Scientist: The target is the ATP-grasp domain of D-alanine--D-alanine ligase from Staphylococcus aureus. The site is a largely hydrophobic patch spanning a helix, a strand and nearby loops.

Target sequence: KQLFEHRGLPQLPYISFLRSEYEKYEHNILKLVNDKLNYPVFVKPANLGSSVGISKCNNEAELKEGIKEAFQFDRKLVIEQGVNAREIEVAVLGNDYPEATWPGEVVKDVAFYDYKSKYKDGKVQLQIPADLDEDVQLTLRNMALEAFKATDCSGLVRADFFVTEDNQIYINETNAMPGFTAFSMYPKLWENMGLSYPELITKLIE

Starting minibinder: GARARFRFIVRKIRAVADNAPDDARLFSRMFGDIRRDARRLATPRQFRRVLHILGMLYLQHRRIMRELRRRGRVRNQ

How do they meet?

Colleague: Binder helix 1 lies against target Y197, P198 and I201, while helix 3 covers target L156, M177, F180, L204 and I205. All structures and binding outcomes here are computed, with nothing measured experimentally.

Scientist: What does the first trial, with binder edits R14V, D18E and H52F, do?

Colleague: R14 rests on target Y197, and D18 grazes target A182. H52 touches target L156 and M177 and hydrogen-bonds to the backbone of A176. Predicted binding is about unchanged, so the starting design stays. V14 adds target P198, E18 has no stable contact, and F52 loses the hydrogen bond. A gain and a loss may cancel.

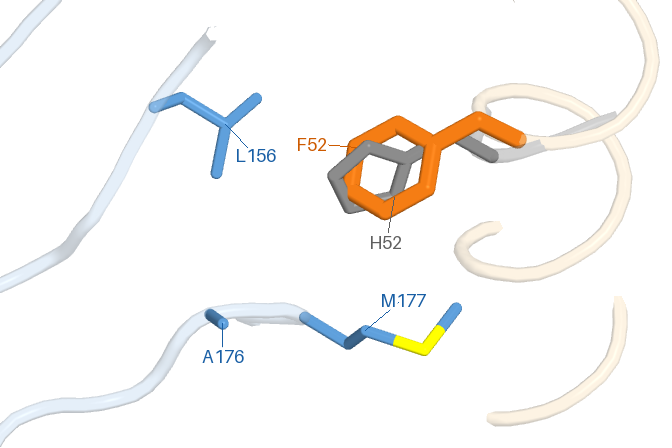
H52F beside target L156, A176 and M177, with the old side chain gray, the new one orange and target residues blue. The close-ups each come from a single predicted structure, whose polar contacts are dashed; a bond that most other predictions lack is treated as absent in the text.

Scientist: What about D18M, N19F and L68S?

Colleague: Only D18 reaches the target, at A182. This variant is probably a poorer predicted binder and is dropped. None of the new residues holds a target contact, so the cause is unclear.

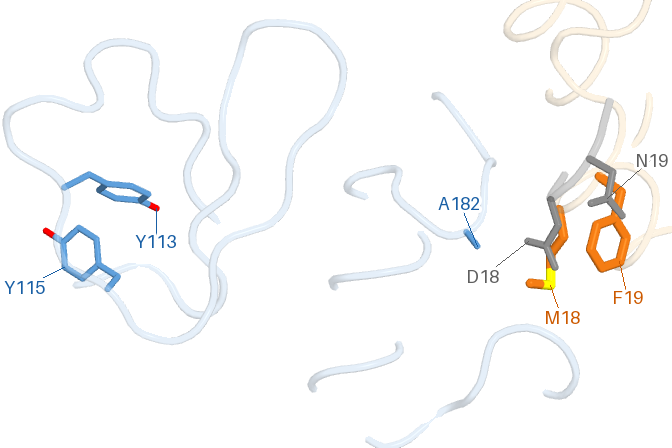
D18M and N19F, with target Y113, Y115 and A182.

Scientist: And D18E with V74G?

Colleague: D18 skims target A182, while V74 has no regular partner. The pair is predicted to be tolerated, without benefit, and is not kept. Neither replacement engages the target, which may explain the indifference.

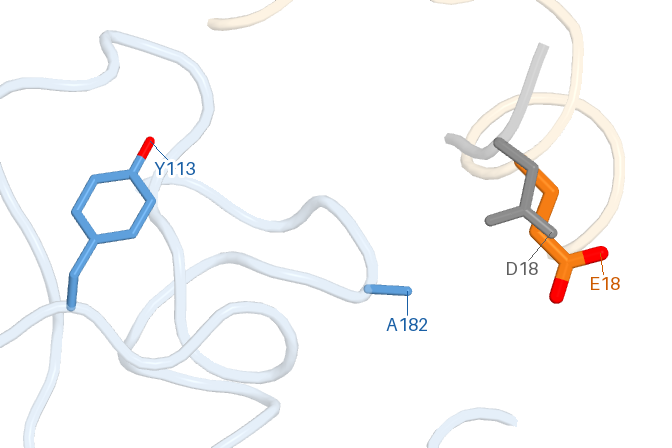
D18E, with target Y113 and A182.

Scientist: How does M56Y fare?

Colleague: M56 nestles among target L156, M177, P178 and F180. Tyrosine is predicted to weaken binding greatly, and no reliable bound arrangement emerges. Its rigid ring probably cannot fit where flexible methionine does.

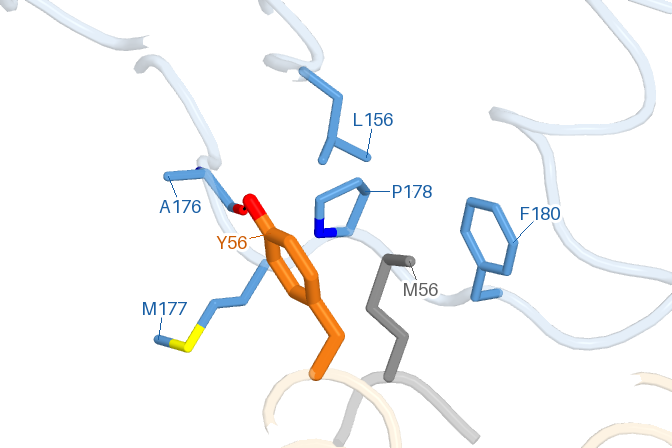
M56Y among target L156, M177, P178 and F180.

Scientist: What happens with R14F and Q60I?

Colleague: R14 contacts target Y197, and Q60 brushes target G179 and T181. Together the edits are expected to reduce affinity. F14 touches target Y197 and P198, and I60 meets target Y119 and T181. A polar side chain may suit the loop beside binder position 60 better, but neither edit is isolated.

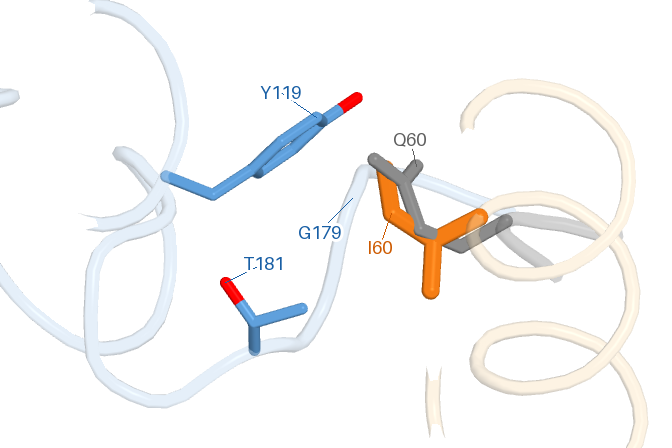
Q60I, with target Y119, G179 and T181.

Scientist: And A42L?

Colleague: A42 sits in a binder loop without lasting target contact. The edit is predicted to strengthen binding and joins the best design so far. L42 just reaches target I205. It may extend the hydrophobic interface or steady the loop, since so light a touch explains little.

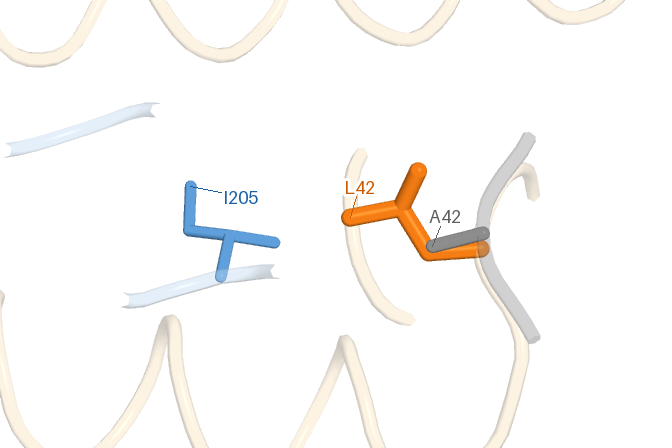
A42L beside target I205.

Scientist: What do V10I and I53V do to that design?

Colleague: V10 touches target I201, and I53 lies against target F180, L204 and I205. The pair is predicted to diminish binding. The binder shifts, with I10 adding target I205 and V53 losing target F180. Valine may be too short to bridge the target's helix and loop, though the bulkier I10 could also cause the shift.

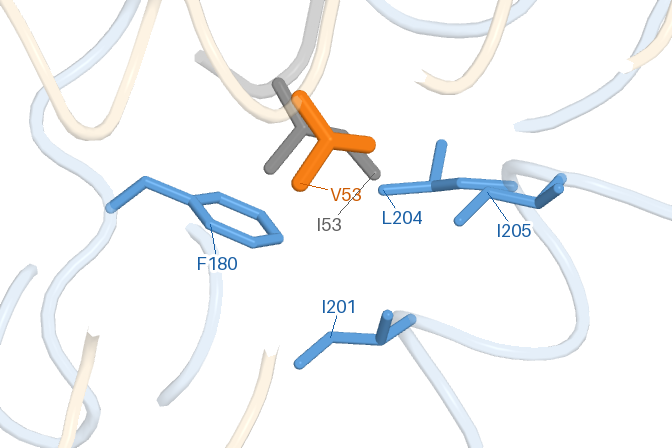
I53V, with target F180, I201, L204 and I205.

Scientist: How about R49H and V50M?

Colleague: Both original residues lean on target I205, and R49 also meets target L204. The result is a poorer predicted binder than the best design so far. Both replacements keep target I205, and H49 hydrogen-bonds to the target backbone at L204, I205 and E206, but the binder moves. The new bonds apparently cannot compensate for the altered fit.

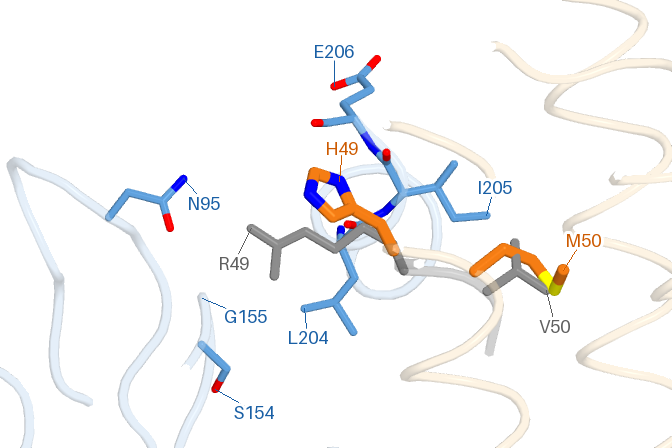
R49H and V50M, with target N95, L204, I205 and E206.

Scientist: And Q46I with L57I?

Colleague: Q46 rests on target I205, and L57 on target F180. These edits are predicted to be severely damaging, leaving no dependable model of the complex. Isoleucine branches close to the backbone and may disrupt helix 3 packing at either position.

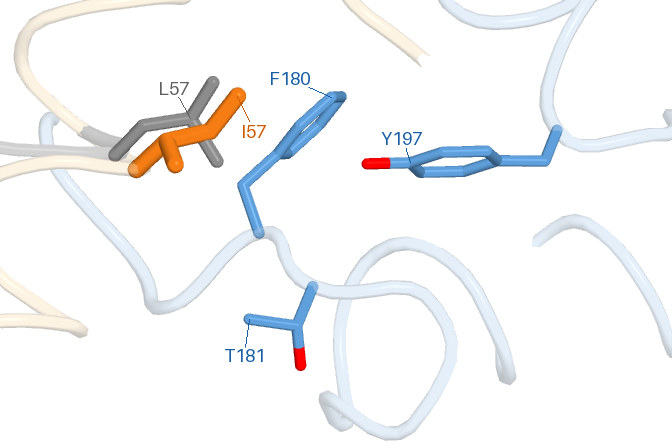
L57I, with target F180, T181 and Y197.

Scientist: What comes of P21M and R63D?

Colleague: Binder loop residue P21 touches target Y115, while R63 has no consistent contact. The pair is expected to enhance affinity and is carried forward. M21 now lies against target T181, as does binder A17, while D63 stays free. Methionine may help the loop settle, although the charge reversal could also contribute.

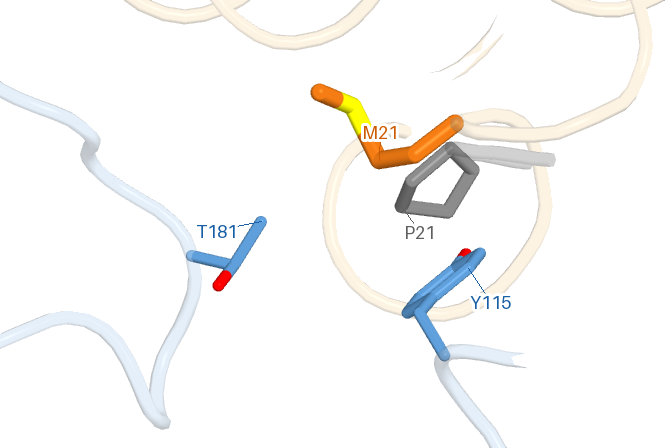
P21M, with target Y115 and T181.

Scientist: What about A17V and I64F?

Colleague: A17 sits against target T181 and Y197, and I64 lacks a stable partner. The edits are predicted to weaken binding. Yet V17 adds packing and a backbone hydrogen bond with target Y115, and F64 reaches target F112, D114 and Y115. These added contacts do not explain the loss.

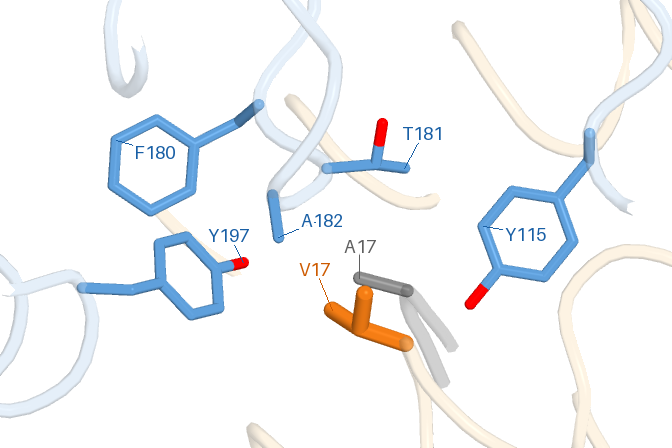
A17V, with target Y115, T181 and Y197.

Scientist: And the trial of N19D, H52V and L57W?

Colleague: N19 has no regular contact, H52 engages target L156, A176 and M177, and L57 meets target F180. This is a far poorer predicted binder, with no trustworthy placement. Valine cannot supply histidine's hydrogen bond and tryptophan may crowd the interface, so either could be responsible.

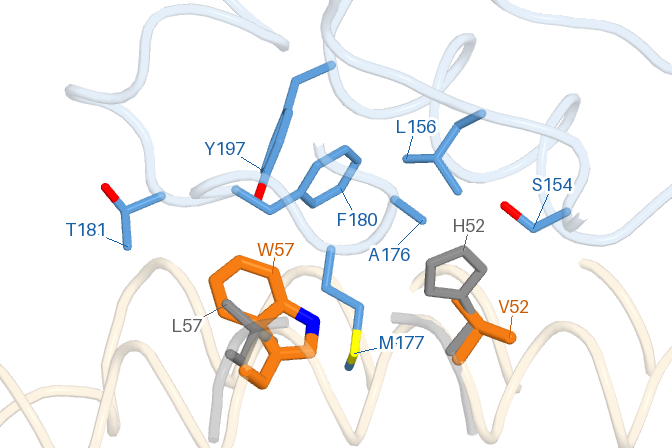
L57W and H52V, with target L156, A176, M177 and F180.

Scientist: What does V16L do?

Colleague: V16 makes no sustained target contact. The edit is predicted to be neutral and is not retained. L16 also stays off the target, which probably explains why.

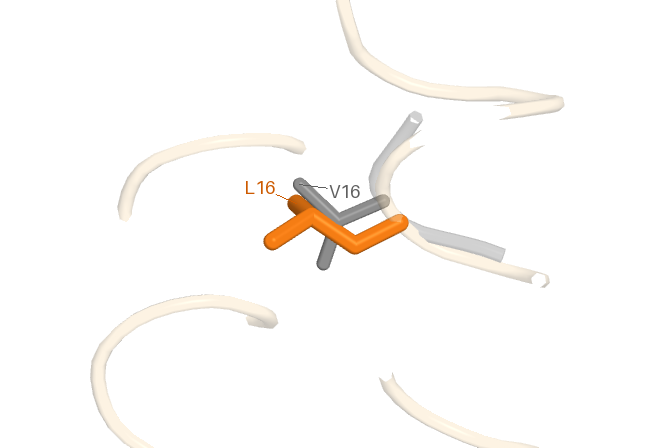
V16L, with no target residue near enough to draw.

Scientist: And R73L?

Colleague: R73 likewise has no fixed partner. Expected affinity is about the same, so arginine stays. L73 reaches target Y119, and new backbone hydrogen bonds form with target Y115 and K116. Lost packing from binder V10 and A17 may offset these gains.

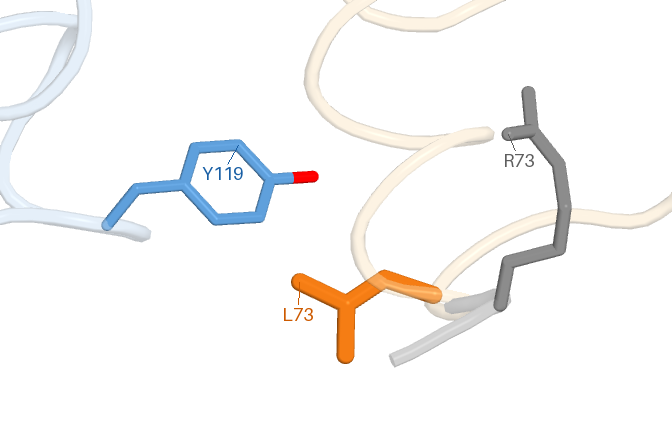
R73L beside target Y119, with the old binder laid onto the new pose.

Scientist: What about H52F alone?

Colleague: H52 still touches target L156 and M177 and bonds to the backbone of A176. The edit is expected to reduce affinity. F52 preserves the packing but not the hydrogen bond, suggesting that the bond matters. In the first trial, the accompanying edits may have masked this cost.

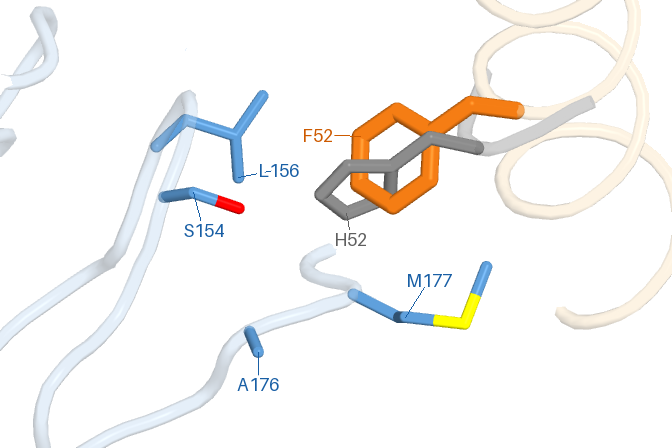
H52F, with target S154, L156, A176 and M177.

Scientist: How do F6L, R7Q and R14V fare?

Colleague: F6 contacts target I205 and E206, R7 has no steady partner, and R14 lies on target Y197 and P198. The trio is predicted to boost binding slightly and enters the best design so far. L6 adds target T202, Q7 hydrogen-bonds to that threonine, and V14 keeps both contacts. A closer fit along the target helix is plausible, though no single edit earns the credit.

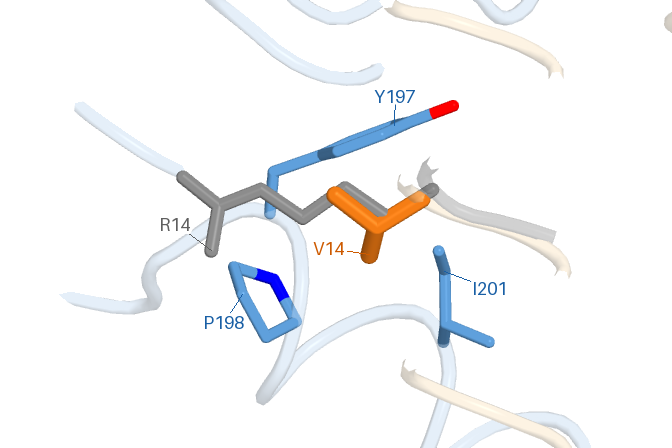
R14V, with target Y197, P198 and I201.

Scientist: And R49I, M56L and R66Q?

Colleague: R49 hydrogen-bonds to target N95 and touches L204 and I205. M56 sits among target L156, M177, P178 and F180, while R66 is unengaged. The combination is predicted to diminish binding sharply. I49 loses the hydrogen bond, L56 loses target P178, and Q66 remains free. Binder H52 and L57 also lose packing, suggesting that helix 3 is less well seated.

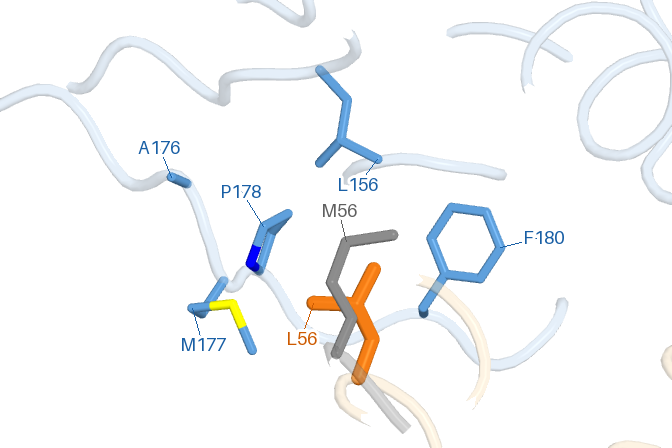
M56L among target L156, M177, P178 and F180.

Scientist: Which design is best overall?

Colleague: The one carrying F6L, R7Q, R14V, P21M, A42L and R63D, a far better predicted binder than the start, with a confidently modelled interface.

Its sequence: GARARLQFIVRKIVAVADNAMDDARLFSRMFGDIRRDARRLLTPRQFRRVLHILGMLYLQHRDIMRELRRRGRVRNQ

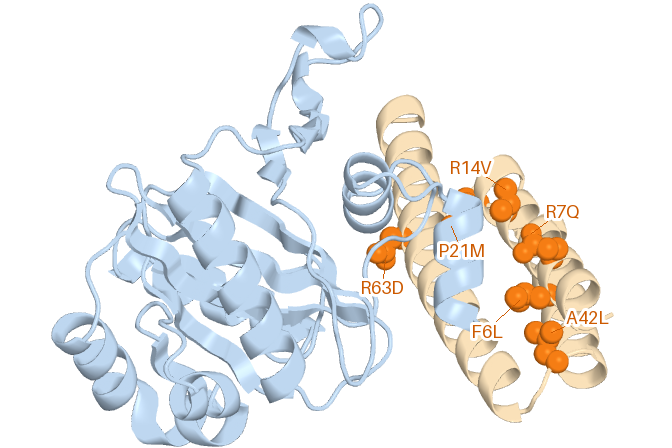
The whole final complex, with the target pale blue, the binder pale orange and side chains that differ from the start as orange spheres.

Scientist: So what does this target want from a binder?

Colleague: The predictions favor a closely fitted hydrophobic core on binder helix 3: flexible M56 among target L156, M177, P178 and F180, I53 bridging to target L204 and I205, and L57 on target F180. Around it they favor hydrogen-bonding side chains, with R49 reaching target N95, H52 the backbone of target A176, and Q60 the target loop at F180, T181 and S184.

Along the target helix, the favored design offers aliphatic L6, V10, I13 and V14, small A17 and polar Q7, with hydrophobic M21 and L42 in its loops. The predictions argue against tyrosine at binder position 56 and phenylalanine at 52. Combined edits also caution against reshaping 49, 53 or 57, and extra contacts around target Y115 and Y119 bring no dependable predicted gain.